Scientist: An aspartate in a loop near the target's N-terminus meets three nanobody side chains at once. The target is a DsrE family protein from an unclassified Allobranchiibius: MRIPDDQDPSVVMHLPDQTTLAAGLLSATNMRRELGQETVIEIVVQGAAVRHLCNDSDLSSTIKKTLLHGCTVAACGNSLRAQNLDPQLLIDGINVVPSAVAYVAQRQWRGAAYVRL

The starting nanobody, our first template, is: EVQLVESGGGLVQAGGSLGLSCSASGLNVKNFPNGWYRQAPGKQREFVARIQPNGVTLYADTVKGRFTISRDNAKNTVYLQMNSLKPEDTAVYYCSSQDLFGRRYWGQGTLVTVSS

This is the structural model for those sequences.
Amino acid sequence: MRIPDDQDPSVVMHLPDQTTLAAGLLSATNMRRELGQETVIEIVVQGAAVRHLCNDSDLSSTIKKTLLHGCTVAACGNSLRAQNLDPQLLIDGINVVPSAVAYVAQRQWRGAAYVRL
Amino acid sequence: EVQLVESGGGLVQAGGSLGLSCSASGLNVKNFPNGWYRQAPGKQREFVARIQPNGVTLYADTVKGRFTISRDNAKNTVYLQMNSLKPEDTAVYYCSSQDLFGRRYWGQGTLVTVSS
């Protein structure tokens, strides 16, 4: 464990494919409503699903709504490269992490609840 | 190496105001949520405020309307403006942030004392 005591209630939602992306975004909004403002809610997207995180996506309004509820959205850097996607095309406020699975592991080591749909 | 350095703590009378700063190095404050937390003597550290990469802010109920979190990306600095201070706000205030690998970092804290 790299940092002792992480006392934030935390959730990392892992979305490894595109089939559950829209449902995951809506579920994160529900989690914010039910779990309150102190909860850290992180959505980590990998695989082909990352292509839906761009400005021209049909999901752009849903993603922006999720961000407005104080959730974070992170795209897997390895997945963006595999999809030949320029990170500058991502919706404002989406972060890039080098590896989704490594990021998810690190968050779980610090006590984040793991959620996958 | 990541470092977070808080400043601006001190003694202030009830009803007064105080501004805290958190200078970050080794990470960019714009990329992940940055937060302020506080710990009063004998109590657990509690959430105060968080600012998201897109600028959305979140506050604990106990400080909402009195405290404002903000960020200056060019200076890589996060701020907490505290207004209408109460003795109950007396605590050591910590800033916290994450890196791209999900690791969480804490500053050493700055003491705020609110006298009645």

Colleague: That is target D8, met by binder Y37, R50 and R104, numbering sequentially along each chain. The structures are predictions, and every verdict on binding is computed from them, not measured.

Scientist: Each variant alters the template, the best binder so far. Take G102R and R104I in CDR3. G102 grazes a target helix, while R104 forms salt bridges with target D6 and D8.

Colleague: That is predicted to bind far more weakly, with no reliable pose. Isoleucine cannot pair with those aspartates, and arginine at 102 may be repelled by target R107 and R110.

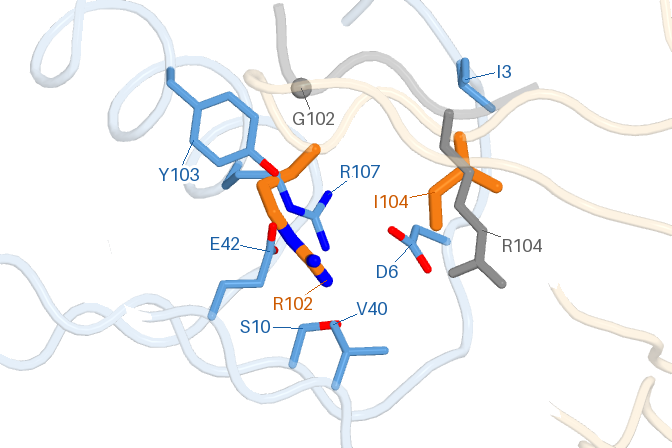
G102R and R104I on the earlier pose near target D6 and R107, with old side chains gray, new ones orange and target residues blue. These views use one predicted model apiece and draw its polar contacts as dashes; the description keeps to bonds found in a majority of the models.

Scientist: And R50K with L58I, in CDR2? R50 pairs with target D8 and hydrogen-bonds to the Q37 and E38 backbone. L58 rests against target Q37 and G70.

Colleague: Much weaker predicted binding, and no dependable placement. Lysine keeps the charge but probably cannot reproduce arginine's spread of hydrogen bonds.

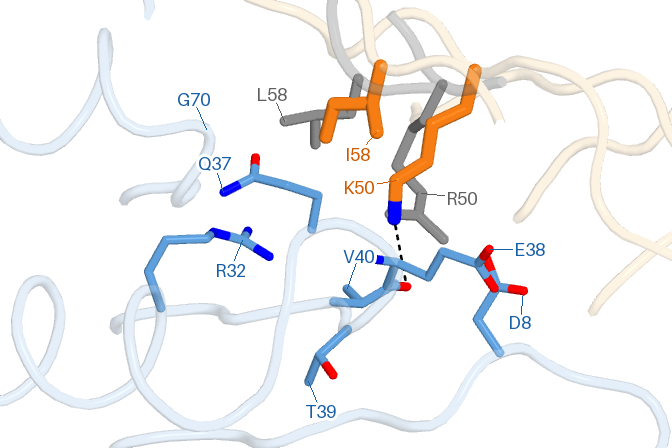
R50K and L58I near target D8, Q37 and E38.

Scientist: What about L58V and R104L, changing the partners of target G70 and D6?

Colleague: The variant is predicted to bind far more weakly and finds no convincing pose. Valine shortens the reach, and leucine offers the aspartates nothing polar; either could matter.

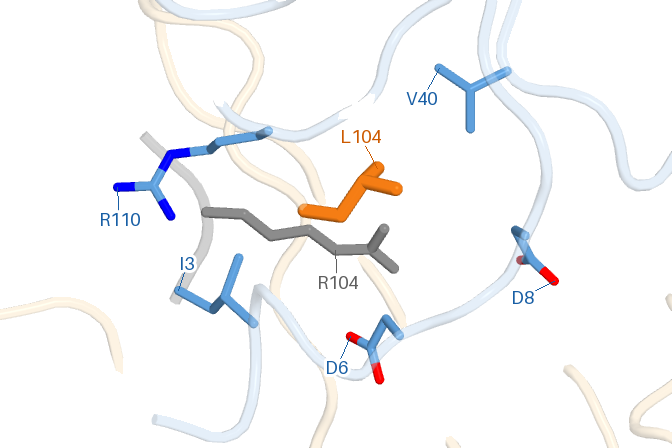
R104L near target D6 and D8.

Scientist: L100I and R103W? In CDR3, L100 brushes the target strand at V96 and V97, and R103 lies against target R110.

Colleague: It is predicted to bind more weakly. Both new residues keep similar contacts, but CDR1 loses its hold on target N95 and V97, which may explain the decline.

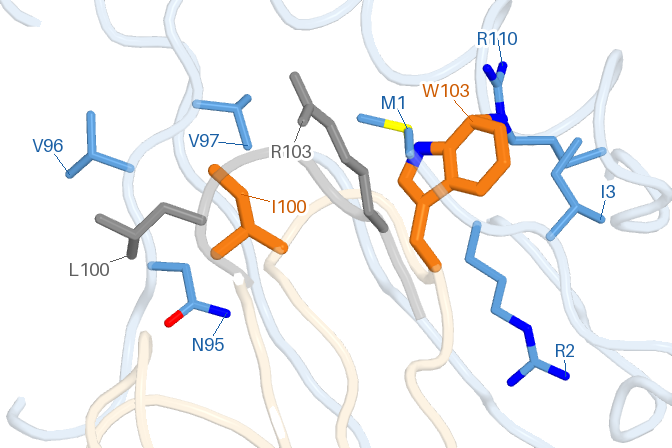
L100I and R103W near target V96, V97 and R110, with the old binder on the new pose.

Scientist: D99W with Y105V? In CDR3, D99 just reaches target Y103, and Y105 has no lasting contact.

Colleague: Predicted binding is much weaker, with no trustworthy pose. Such sparse contacts don't explain that; perhaps these residues shape the loop.

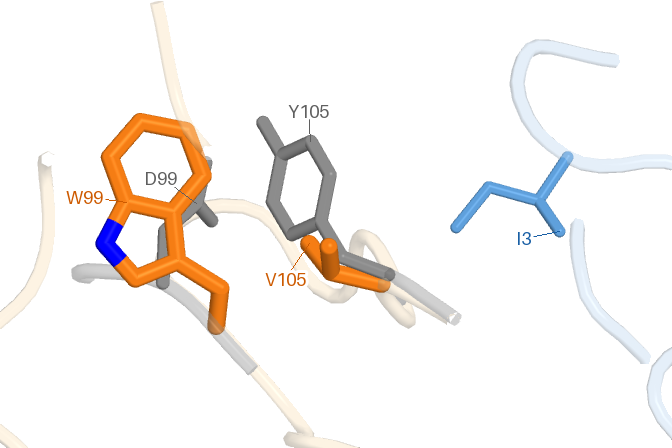
D99W and Y105V on the earlier pose, with target I3.

Scientist: V56Y and R104M? CDR2's V56 sits against target L68, and R104 has its two salt bridges.

Colleague: The pair is predicted to bind far more weakly, without a clear pose. Tyrosine may crowd the helix, and methionine offers length without a polar tip.

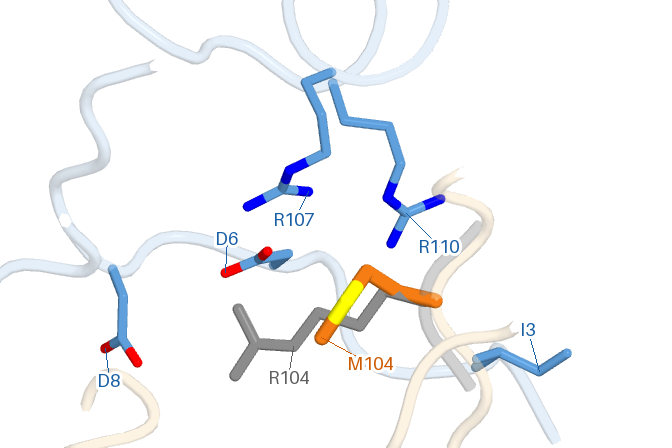
R104M near target D6 and D8.

Scientist: Suppose R50L and L58F replace the two residues contacting target Q37.

Colleague: No credible pose emerges, and predicted binding is far weaker. Leucine cannot make R50's salt bridge or hydrogen bonds, a likely cost whatever the phenylalanine does.

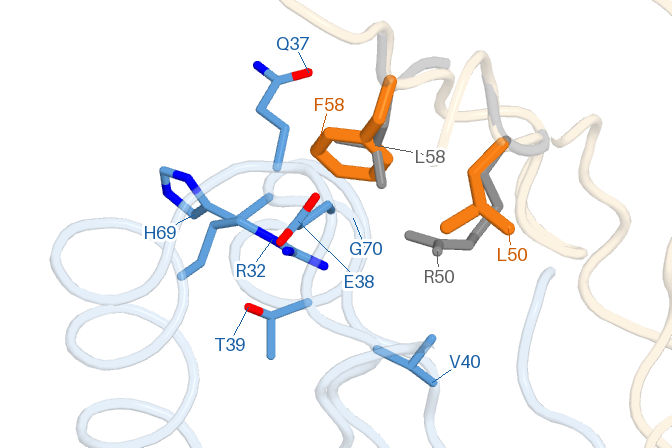
R50L and L58F on the earlier pose near target Q37 and E38.

Scientist: Q52L and F101L? Q52 in CDR2 hydrogen-bonds to the backbone of target G70, and F101 in CDR3 leans on target P98.

Colleague: This variant is predicted to bind more tightly and becomes the template. The pose shifts: L52 lies against G70, L101's backbone hydrogen-bonds to target R110, and L58 gains target R32, while CDR1 releases N95 and V97. The new seating may help, but neither substitution is isolated.

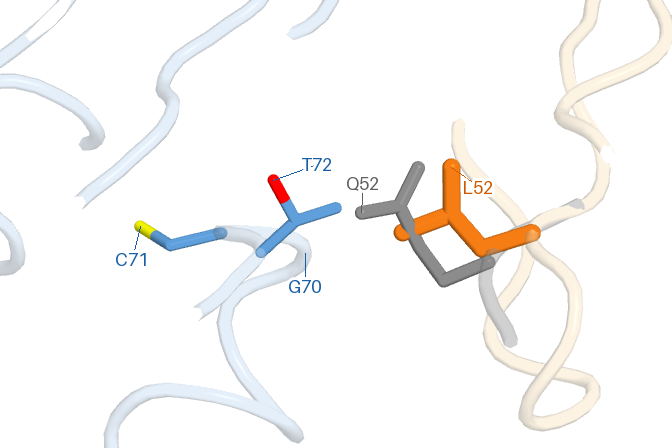
Q52L near target G70 and T72.

Scientist: Now R50F and L52S, where R50 holds target D8 and E38, and L52 covers G70?

Colleague: Binding is expected to be much weaker, with the pose unresolved. Phenylalanine cannot pair with D8, and serine probably leaves G70 uncovered.

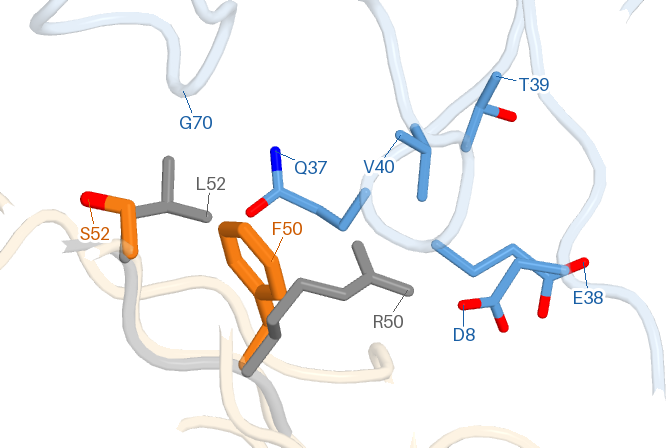
R50F and L52S on the earlier pose near target D8 and G70.

Scientist: L52P and L58Q? Both leucines touch target G70, and L58 also meets R32 and Q37.

Colleague: They are predicted to bind far more weakly, with no reliable placement. Proline may distort CDR2, and glutamine makes a greasy contact polar.

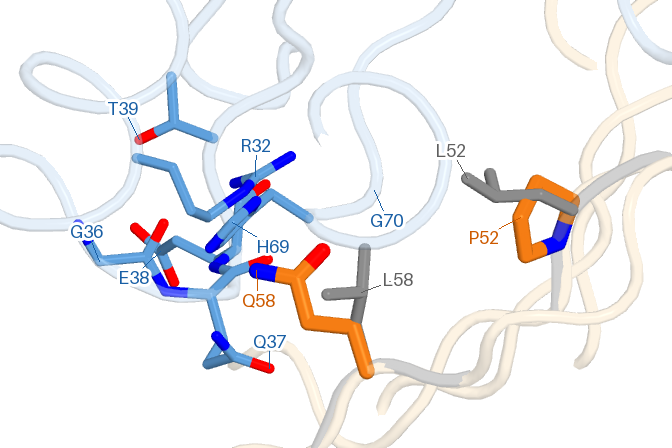
L52P and L58Q on the earlier pose near target R32 and G70.

Scientist: P53R and R104N? P53 in CDR2 has no steady partner, and R104 now forms a salt bridge only with target D8.

Colleague: The result is predicted to bind more tightly, so both carry forward. R53 hydrogen-bonds to target N95, and N104 to D8 and, backbone to backbone, D6. Binder Q98 also reaches D8. Hydrogen bonds can apparently stand in for the charge at 104, though R53 may supply the gain.

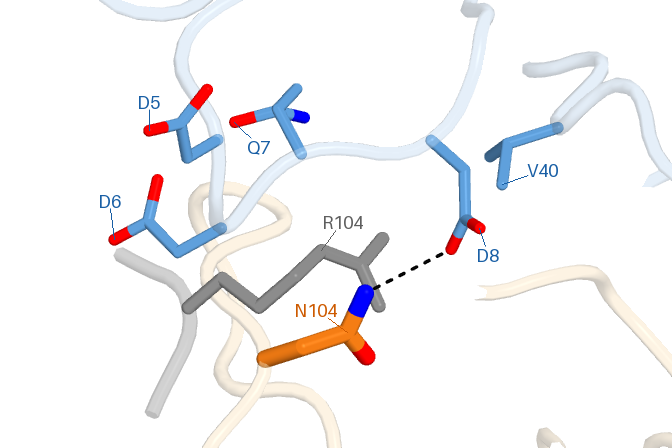
R104N near target D6 and D8.

Scientist: Q98R and R103D? Q98 has that bond to target D8, while R103 pairs with target D6 but lies near the like-charged R110.

Colleague: Far weaker binding is predicted, with no dependable pose. Arginine may not fit the busy space around D8, though the lost D6 pairing could also count.

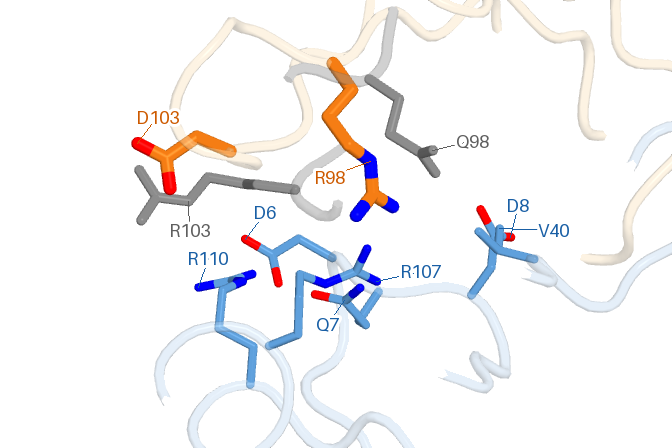
Q98R and R103D on the earlier pose near target D8 and R110.

Scientist: L100I and N104K? L100's backbone hydrogen-bonds to target Y103, and N104 holds target D6 and D8.

Colleague: Predicted binding is about the same, and the template stays. K104 forms a salt bridge with D8, but I100 only skims Y103, binder Q98 loses D8 and binder R103 loses D6. Gains and losses plausibly cancel.

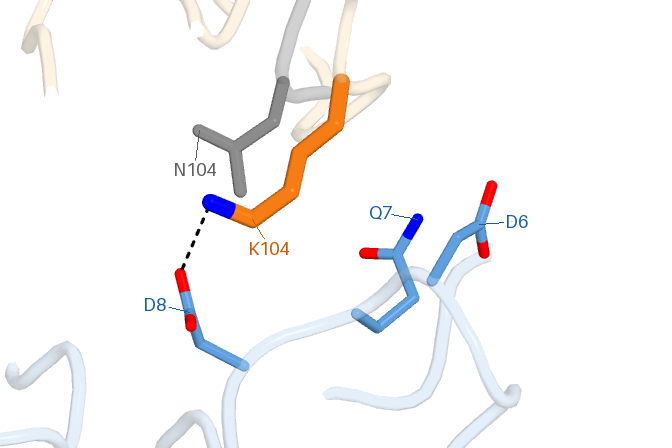
N104K near target D6 and D8.

Scientist: L52I and R53Y, changing the contact with target G70 and the hydrogen bond to N95?

Colleague: That variant is predicted to bind much more weakly. I52 touches target G70 and T72, and Y53 meets G93. The pose shifts, and new hydrogen bonds elsewhere apparently fail to repay lost contacts with target R32, D8 and Q106.

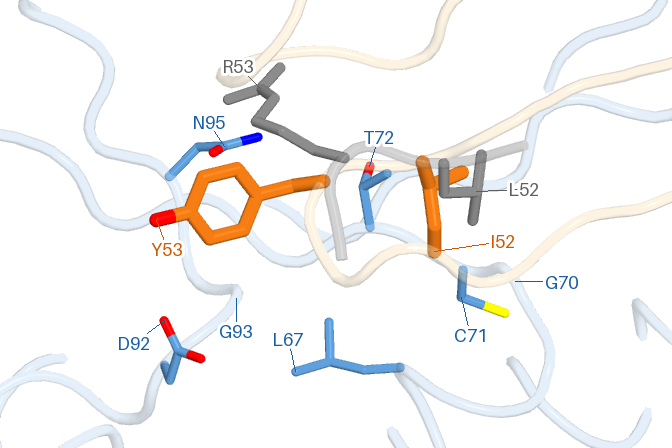
L52I and R53Y near target G70, T72 and G93.

Scientist: R103D and N104H? R103 lies between target D6 and R110, and N104 bonds to D6 and D8.

Colleague: Together they are predicted to bind more tightly, giving a new template. D103 forms a salt bridge with R110 and hydrogen-bonds to target Q7, while H104 bonds to D8 and the D6 backbone. Turning repulsion into attraction probably helps. R103D also accompanied Q98R, so that setback may reflect Q98R, or a need for H104.

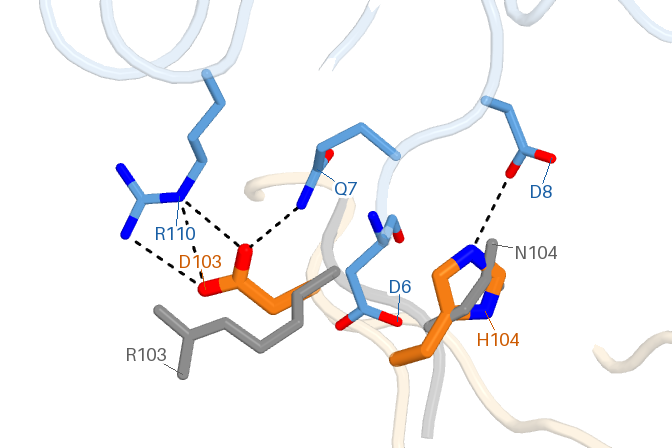
R103D and N104H near target Q7, D8 and R110.

Scientist: V56T and L58Y? V56 touches target L68, and L58 touches R32 and Q37.

Colleague: The prediction is far weaker binding and no convincing pose. Threonine brings a hydroxyl to a hydrophobic contact, and tyrosine may not fit leucine's space.

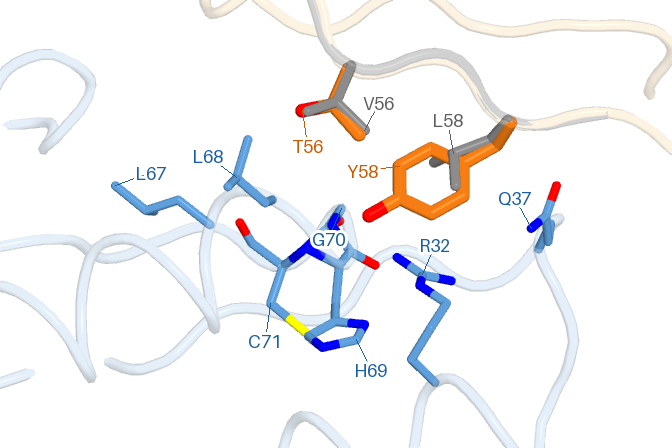
V56T and L58Y on the earlier pose near target R32 and L68.

Scientist: L52N and G102N? L52 covers target G70, and G102's backbone hydrogen-bonds to target Q7.

Colleague: It is predicted to bind much more weakly, with no clear placement. Asparagine may cover G70 poorly, and any side chain at 102 might crowd the interface.

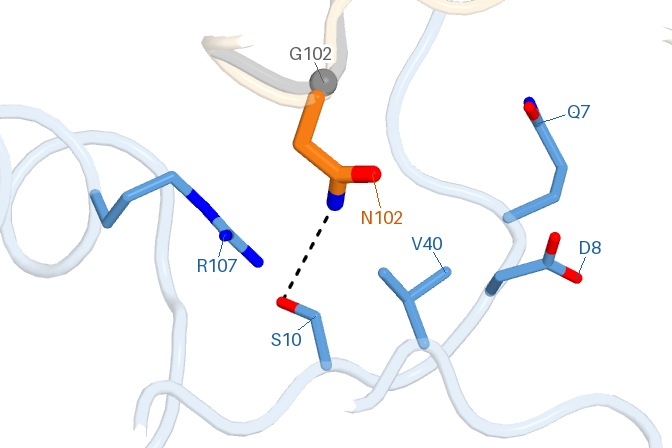
G102N near target Q7 and R107.

Scientist: Which design comes out best?

Colleague: The one carrying Q52L, P53R, F101L, R103D and R104H. Its modelled interface is confident, and it is predicted to bind far more tightly than the start: EVQLVESGGGLVQAGGSLGLSCSASGLNVKNFPNGWYRQAPGKQREFVARILRNGVTLYADTVKGRFTISRDNAKNTVYLQMNSLKPEDTAVYYCSSQDLLGDHYWGQGTLVTVSS

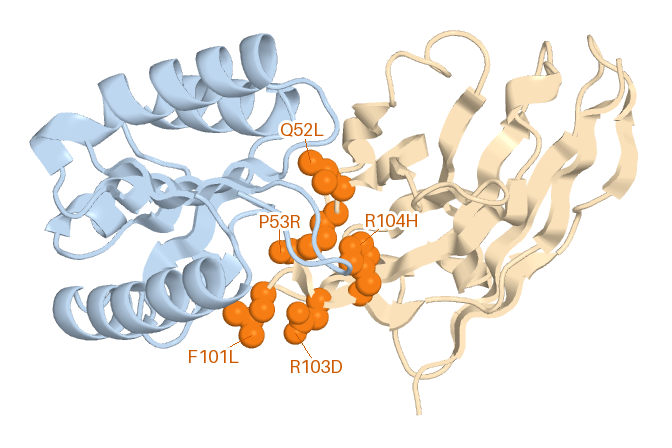
The final complex, target pale blue and binder pale orange, with side chains changed from the start as orange spheres.

Scientist: So what does this target want?

Colleague: The predictions favor polar partners around target D8: binder Y37, R50, Q98 and a hydrogen-bonding residue at 104, ideally histidine alongside an aspartate at 103 facing target R110. They favor moderate hydrophobic side chains in CDR2, with L52 on target G70, V56 on L68 and L58 on R32 and Q37. Binder R53 reaches target N95, and L101 lies along the helix bearing R110.

Substitutions always come in pairs here, so individual blame is uncertain. Still, the predictions argue against hydrophobic residues at binder 50 or 104, replacing L52, V56 or L58, and adding a side chain at G102.